The target is phosphoribosyl-ATP pyrophosphatase from Alkalilimnicola ehrlichii.

Target sequence: MSEQRDILKALAEVLEERRQADPATSYVAKLHHKGLDAILKKVGEEATEAVVAAKGGDRSQVIYETADLWFHSLIMLSACDAGPDDVLAELERRFGLSGIDEKAARNGQ

Starting nanobody, numbered sequentially along the chain: QVQLVESGGGLVQAGGSLRLSCAASGSDLRFFDMGWYRQAPGKQRELVAAILYGGEKNYADSVKGRFTLSRDNAKNTVYLQMNSLKPEDTAVYYCNVIGLSTYWGQGTQVTVSS

Co-folded model of the target and the binder:
Amino acid sequence: MSEQRDILKALAEVLEERRQADPATSYVAKLHHKGLDAILKKVGEEATEAVVAAKGGDRSQVIYETADLWFHSLIMLSACDAGPDDVLAELERRFGLSGIDEKAARNGQ
Amino acid sequence: QVQLVESGGGLVQAGGSLRLSCAASGSDLRFFDMGWYRQAPGKQRELVAAILYGGEKNYADSVKGRFTLSRDNAKNTVYLQMNSLKPEDTAVYYCNVIGLSTYWGQGTQVTVSS
């Protein structure tokens, strides 16, 4: 639904604003202050937690750990001067959801 | 919308201890930077302790070593353990999400008698 895409955009905007906050009182600012390697370490850790949760079979834990992974992935994207819209556009390109990709797929049969 | 309810304040003798609670509904506190603030009469509200996403804790110099933050994710609650209380700690104590919320609750009164 468009409302849930709006949530990702809203979160990304908040995370971008938090980059400039005080690292002593903002986790997001702290990660950016520590640098890219610290952000990447968190992404790897949260990916592992999501895998462990999925192996454990607890639906709510899978959702929680995946949300942690997405959260840190948005921080990583911000550190790379990108956002969730860039990722969504790439997914649309891959699966033929854009008007250009749909037209090319039909005509290339 | 997050709702935060402070509790656990009271009257205590100098040197005593209290544990304050900040219970949340509407959002999962584990994903936020949370702060305890205090406001004494005639003073500005000040941040005294912060527990960040991921668990790092930071304290104002005036309370370092005496106050301890913790978070219970299962209860969606942040605690402030206040030990070795001094009359200067007398204030209304508030919890809030750092940097994301303009909402302040009623707070919980802590009064430390000499």

Every structure here is a computed model, and every reported effect on binding comes from a computed interface score, not from an experiment.

## Y53R

The first mutant changed Y53, in the binder's CDR2, to arginine. By the score it was superior to the starting design, and it became the incumbent. The starting model had no reliable binding mode, so Y53 had no dependable contacts to compare. In the new model, R53 lay against the target's Y27 and F71 and formed a salt bridge with its D68. The gain probably reflects arginine's positive charge, which can pair with the acidic D68 as tyrosine cannot.

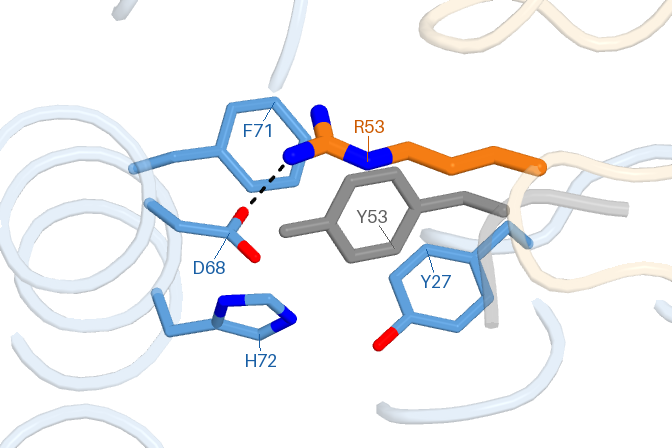
Close-up of Y53R, with the old side chain in gray, the new one in orange and the target's Y27, D68, F71 and H72 in blue. Dashes in these pictures mark polar contacts in a single prediction; the discussion ignores those that don't recur across predictions.

## G99A

The next mutant carried G99A, in CDR3. Predicted binding was weaker, so the Y53R design remained the incumbent. Neither the glycine nor the alanine made a lasting contact with the target, so the contacts do not explain the drop.

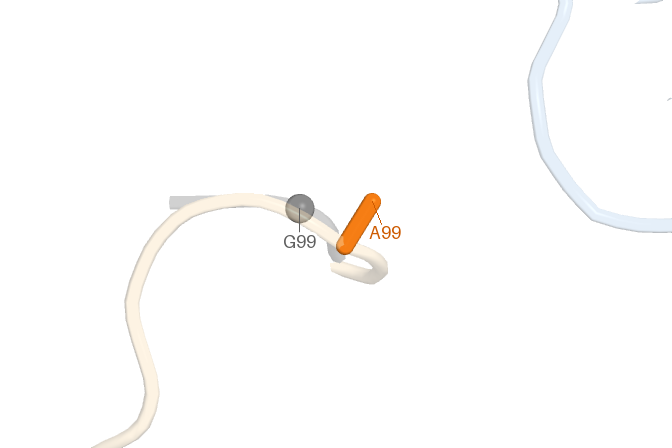
Close-up of G99A, with no target residue near enough to be drawn.

## D33H

This mutant replaced D33, in CDR1, with histidine. The mutation was predicted to be highly deleterious, and the incumbent stayed. In the incumbent, D33 sat against the target's S26 and Y27, and its side chain hydrogen-bonded to the backbone of Y27. With H33 the model gave no dependable interface. A likely reason is the loss of aspartate's negative charge, since histidine is mostly neutral at physiological pH.

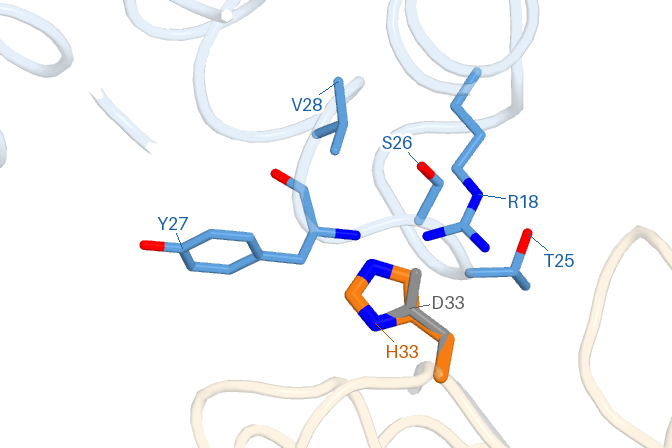
Close-up of D33H, the variant laid onto the earlier design's pose, with the target's R18, T25, S26, Y27 and V28.

## D33L with A50P

Two mutations came together here: D33L in CDR1 and A50P in CDR2. The modelled interaction got much weaker, and the incumbent was kept. D33 had supplied the contacts with the target's S26 and Y27, while A50 only grazed A24 and T25. Neither replacement had a trustworthy position in the new model. Leucine cannot make the side-chain hydrogen bond that D33 made, but the pair does not show how much of the damage came from each mutation.

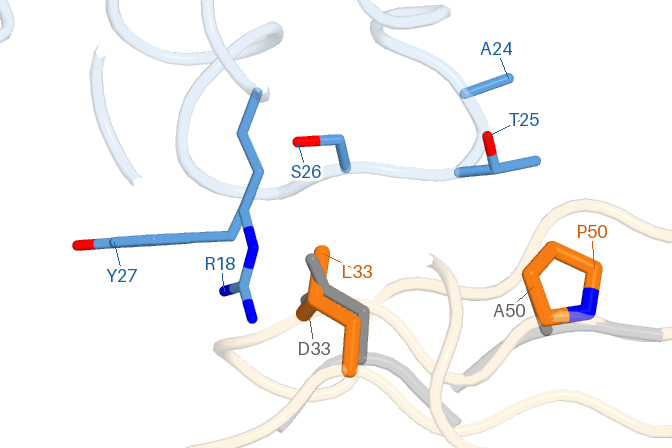
Close-up of D33L and A50P, the variant laid onto the earlier design's pose, with the target's R18, A24, T25, S26 and Y27.

## R30F with D33Y

Both mutations in this mutant, R30F and D33Y, fell in CDR1. Together they were predicted to be very harmful, so the incumbent did not change. R30 had rested against the target's Y64, and D33 had held its hydrogen bond to the backbone of Y27. No reliable interface remained in which to place F30 or Y33. The mutant removed a positive and a negative charge at once, and the blame cannot be divided between them.

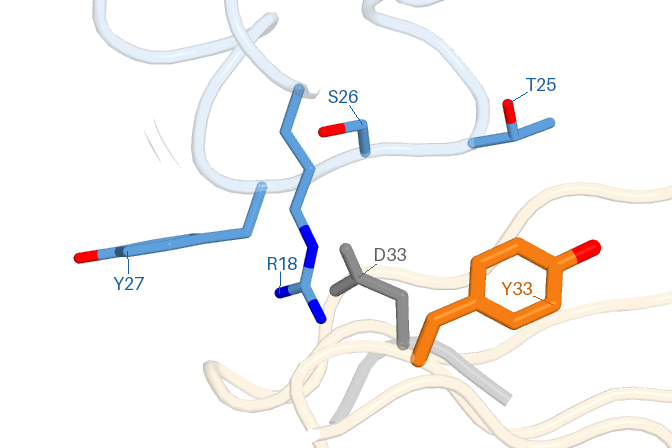
Close-up of D33Y, the variant laid onto the earlier design's pose, with the target's R18, T25, S26 and Y27.

## D33S

Here D33 alone became serine. The mutant was far inferior by the score, and the incumbent stood. Serine is polar and can form hydrogen bonds, yet the model did not recover a convincing interface with the target's S26 and Y27. Polarity alone therefore seems not to be enough at this position; serine is smaller than aspartate and carries no charge.

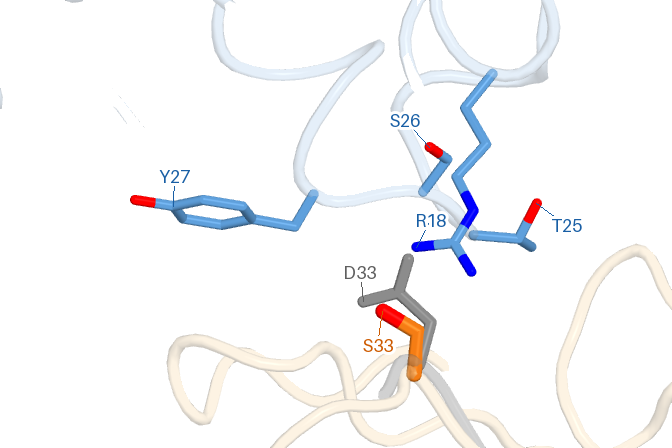
Close-up of D33S, the variant laid onto the earlier design's pose, with the target's R18, T25, S26 and Y27.

## R53N with L100F

This mutant combined R53N in CDR2 with L100F in CDR3. Predicted binding was much weaker, and the incumbent was retained. R53 had touched the target's Y27 and F71 and paired with D68, while L100 had lain against V14 and R18. Neither new residue had a dependable pose. Asparagine has no charge to offer D68, but the effect of the larger, aromatic F100 cannot be separated from that.

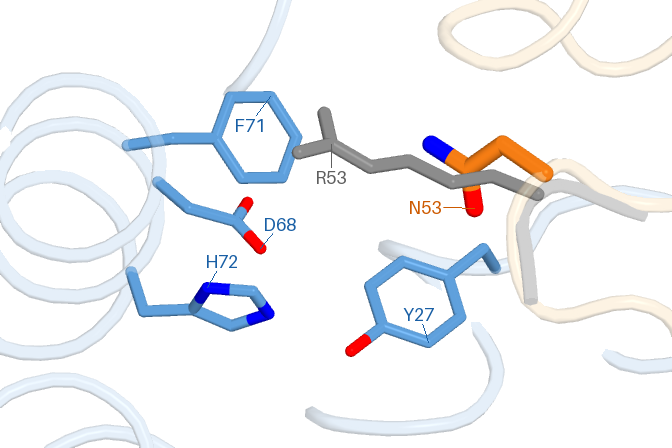
Close-up of R53N, the variant laid onto the earlier design's pose, with the target's Y27, D68, F71 and H72.

## R53F

Next, R53 was changed to phenylalanine on its own. The mutation was predicted to be severely deleterious, leaving the incumbent in place. The target's Y27 and F71 are aromatic neighbors that might seem to welcome another ring, but the model found no convincing interface. Phenylalanine cannot form the salt bridge with D68, which may be why it failed to stand in for arginine.

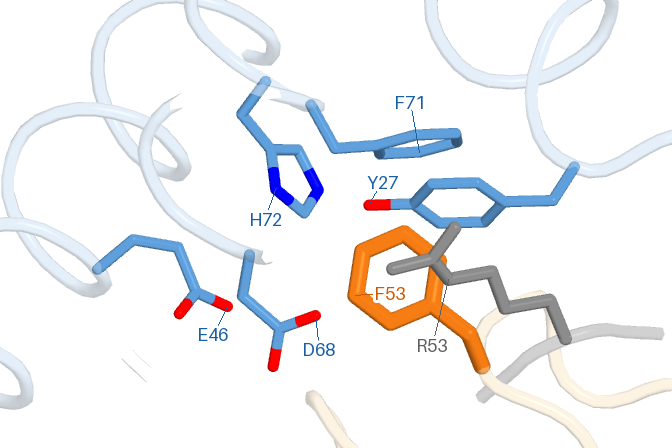
Close-up of R53F, with the target's Y27, E46, D68, F71 and H72.

## D33G

This mutant took D33 to glycine, removing the side chain. The modelled interaction became far weaker, and the incumbent was unchanged. The aspartate's contacts with the target's S26 and Y27, including the hydrogen bond to the backbone of Y27, had no reliable counterpart afterward. Glycine has neither the charge nor the side chain to make them.

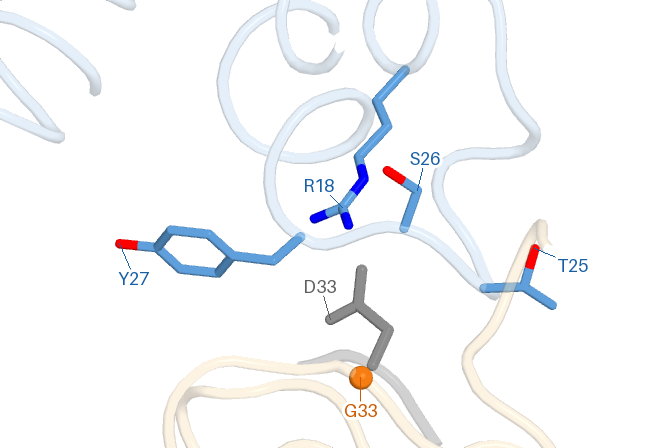
Close-up of D33G, the variant laid onto the earlier design's pose, with the target's R18, T25, S26 and Y27.

## E56V

The mutation here was E56V, in CDR2. It was predicted to be highly harmful, so the incumbent held. E56 had lain along the target's K30 and formed a salt bridge with it. Valine is uncharged and cannot pair with lysine, which probably contributed to the loss of a dependable interface in the model.

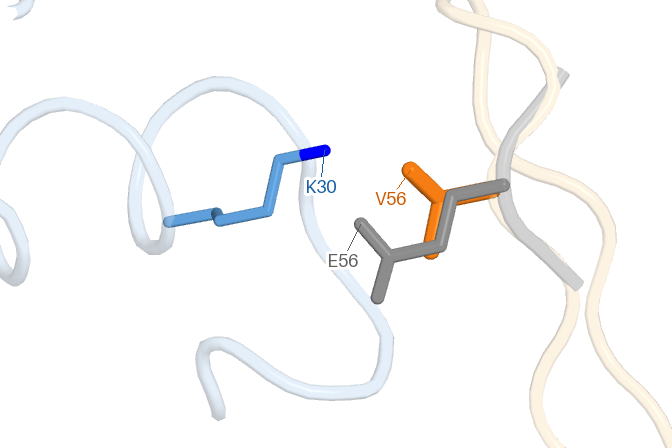
Close-up of E56V, the variant laid onto the earlier design's pose, with the target's K30.

## I98Q

In CDR3, I98 was changed to glutamine. Predicted binding was far stronger, and this mutant, which also kept R53, became the new incumbent. I98 had only made contact with the target's T25. Q98 hydrogen-bonded through its side chain to the backbone of T25 and through its own backbone to R18. Nearby, the backbone of G99 also gained a hydrogen bond to R18, and D33 and A50 now touched T25. In exchange, N58 gave up its contact with A24, and L100 its contact with V14. Glutamine's polar side chain probably suits this exposed loop backbone better than a greasy isoleucine.

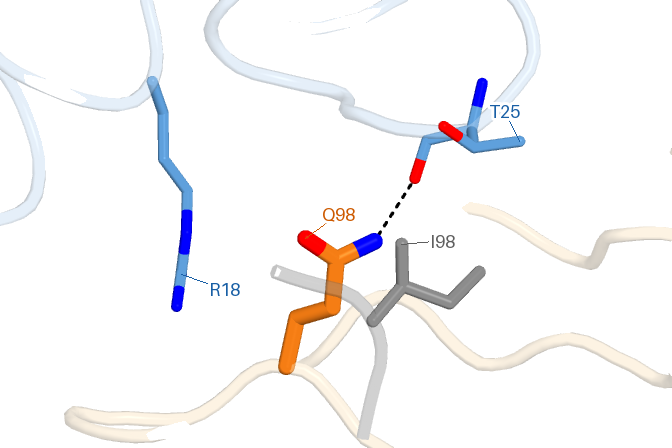
Close-up of I98Q, with the target's R18 and T25.

## S101G

This mutant changed S101, also in CDR3, to glycine. By the score the mutation was neutral, and the incumbent was not replaced. Both residues made only marginal contact with the target's R18. The side-chain hydrogen bond from Q98 to the backbone of T25 disappeared from the model, yet the score hardly moved, so that bond alone may not account for the benefit of Q98.

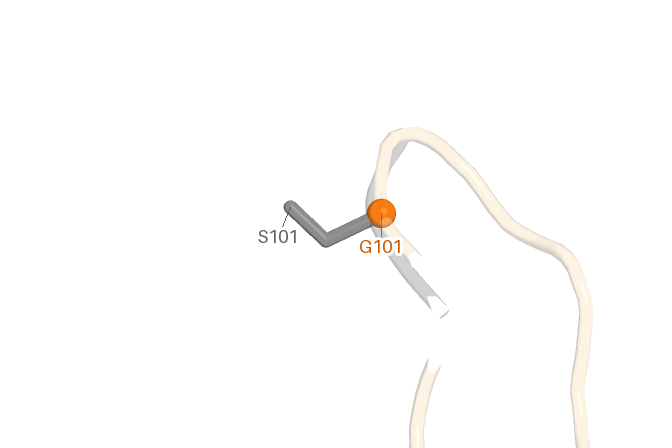
Close-up of S101G, with no target residue near enough to be drawn.

## D33L

D33L now appeared by itself, in the design carrying Q98. It was again predicted to be strongly deleterious, and the incumbent stayed. D33 had been touching the target's T25, S26 and Y27 and hydrogen-bonding to the backbone of Y27, and L33 left no reliable interface. Here leucine was harmful without A50P. An oily side chain cannot replace the charge and hydrogen bonding of aspartate.

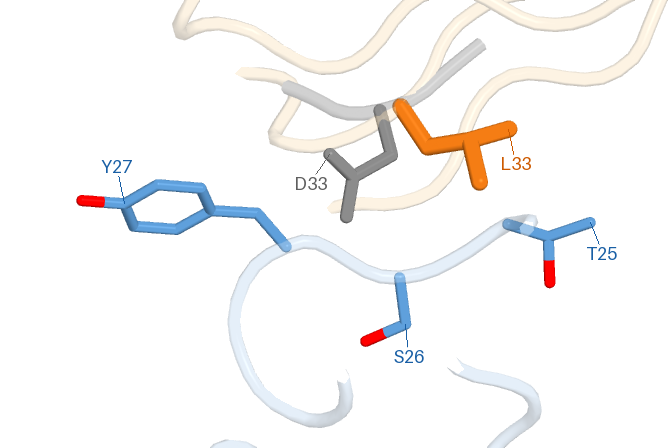
Close-up of D33L, the variant laid onto the earlier design's pose, with the target's T25, S26 and Y27.

## D33N with L100G

This mutant paired D33N in CDR1 with L100G in CDR3. It was far inferior by the score, so the incumbent carried on. Asparagine is close to aspartate in size but lacks its charge, while glycine removes the side chain that L100 had placed against the target's I7 and L11. Either change could have hurt; tested together, they cannot be ranked.

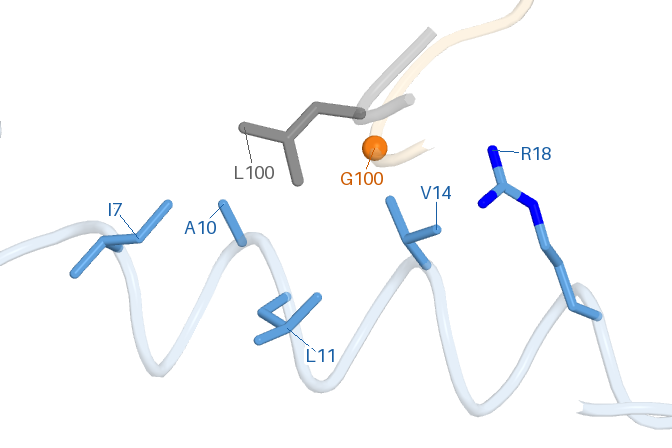
Close-up of L100G, the variant laid onto the earlier design's pose, with the target's I7, A10, L11, V14 and R18.

## R53K

R53 was next changed to lysine. The mutation was predicted to be harmless, bringing no real gain, and the incumbent kept its arginine. K53 stayed against the target's Y27 and F71 and preserved the salt bridge with D68. Lysine is also long and positively charged, which fits the nearly unchanged result.

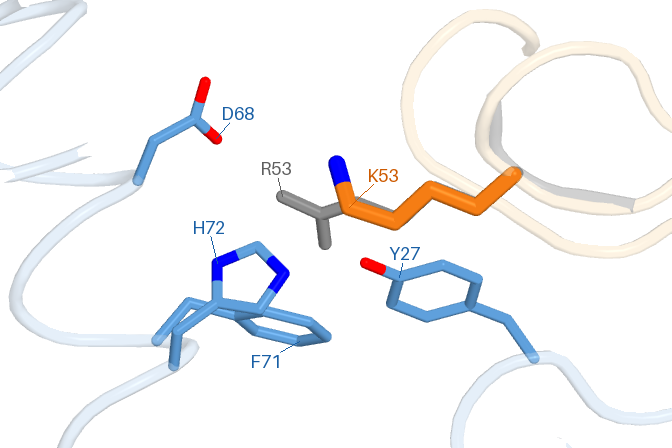
Close-up of R53K, with the target's Y27, D68, F71 and H72.

## L100P

Here L100 alone became proline. Predicted binding was weaker, though the model still showed an interface, and the incumbent remained. L100 had nestled against the target's I7 and L11, whereas P100 only brushed V14 and R18. D33 also lost its contact with T25. The smaller proline probably fills this greasy patch less well than leucine.

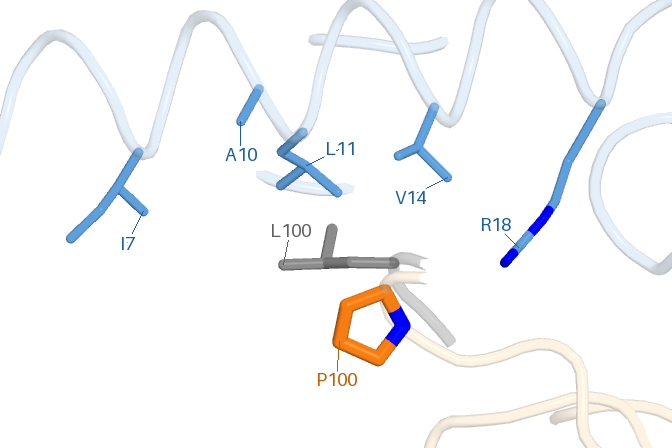
Close-up of L100P, with the target's I7, A10, L11, V14 and R18.

## R53A

This mutant cut R53 back to alanine. It was inferior by the score, and the incumbent was kept. A53 still touched the target's Y27 but lost both F71 and the salt bridge with D68. Alanine is too short and has no charge, a plausible reason for the weaker prediction.

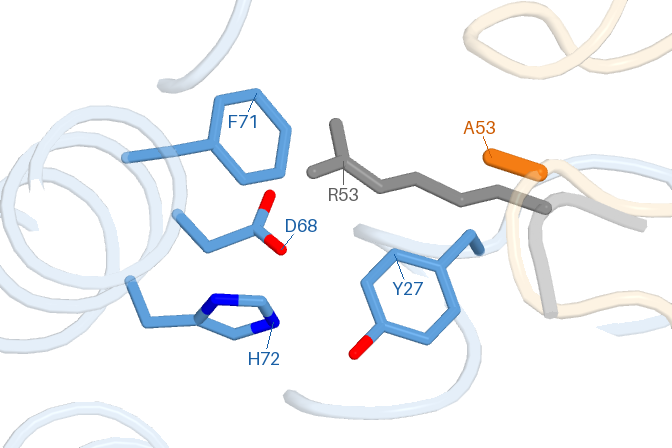
Close-up of R53A, with the target's Y27, D68, F71 and H72.

## F32L with G99A

Two mutations were combined: F32L in CDR1 and G99A in CDR3. The pair was predicted to be beneficial, and this mutant became the incumbent. Position 32 made no lasting target contact before or after, and residue 99 kept its backbone hydrogen bond to the target's R18. D33 lost its contact with T25, so the listed contacts do not explain the gain. G99A had scored worse alone, but in the earlier design with I98, and F32L was never tested by itself. The credit therefore stays with the pair.

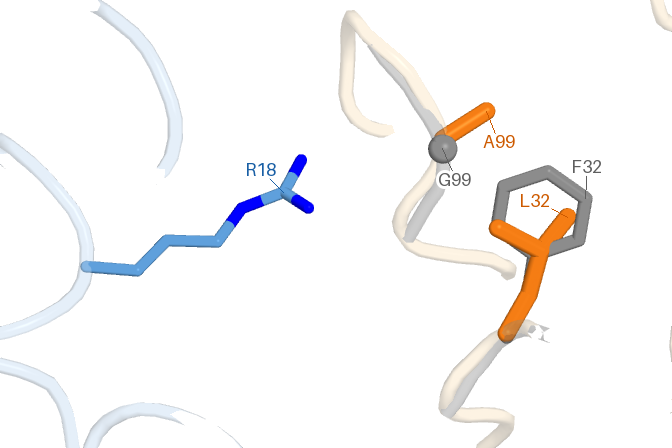
Close-up of G99A and F32L, with the target's R18.

## S101R with T102D

The last mutant carried S101R and T102D, neighbors in CDR3. The modelled interaction was about as strong as before, so the incumbent was not replaced. R101, like S101, made only slight contact with the target's R18. D102 formed a salt bridge with R18, as opposite charges allow, where T102 had merely grazed it. That extra contact brought no clear predicted benefit, and the contacts do not say why.

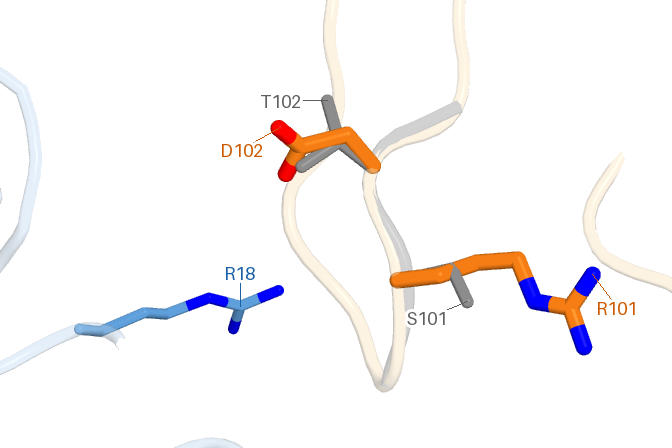
Close-up of T102D and S101R, with the target's R18.

## The final design

The overall best was the F32L and G99A mutant, which also carried Y53R and I98Q. Its predicted binding was far stronger than that of the starting design, and its modelled interface was confident.

Final nanobody: QVQLVESGGGLVQAGGSLRLSCAASGSDLRFLDMGWYRQAPGKQRELVAAILRGGEKNYADSVKGRFTLSRDNAKNTVYLQMNSLKPEDTAVYYCNVQALSTYWGQGTQVTVSS

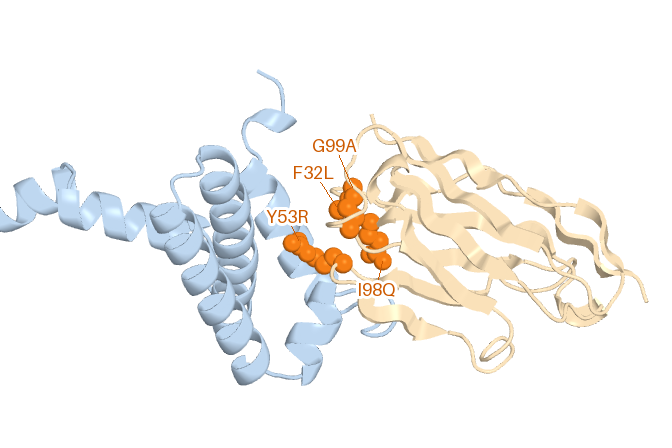
The whole final complex, with the target in pale blue, the binder in pale orange and the side chains that differ from the start as orange spheres.

## What this target wants from a binder

The predictions favor an acidic residue at binder position 33, facing the target's S26 and Y27. Histidine, serine, glycine and leucine each failed there alone; tyrosine and asparagine failed only alongside other mutations. At position 53 they favor a long, positively charged side chain that reaches D68 while resting on Y27 and F71. Arginine and lysine scored alike, while alanine and phenylalanine did worse. Position 56 favors glutamate opposite K30, although valine was the only alternative tried.

In CDR3, glutamine at position 98 is strongly favored over isoleucine beside R18 and T25, though its side-chain hydrogen bond may not be the whole reason. Leucine at position 100 suits the greasy patch of I7, A10 and L11. Proline was worse there, and phenylalanine and glycine were tested only in combinations. Positions 101 and 102 seem tolerant, and an added salt bridge to R18 is no guarantee of a better score. The value of L32 and A99 is established only for the pair.

What to avoid, then, is removing the charges that face D68 and K30, replacing the aspartate at 33, or trimming the leucine at 100.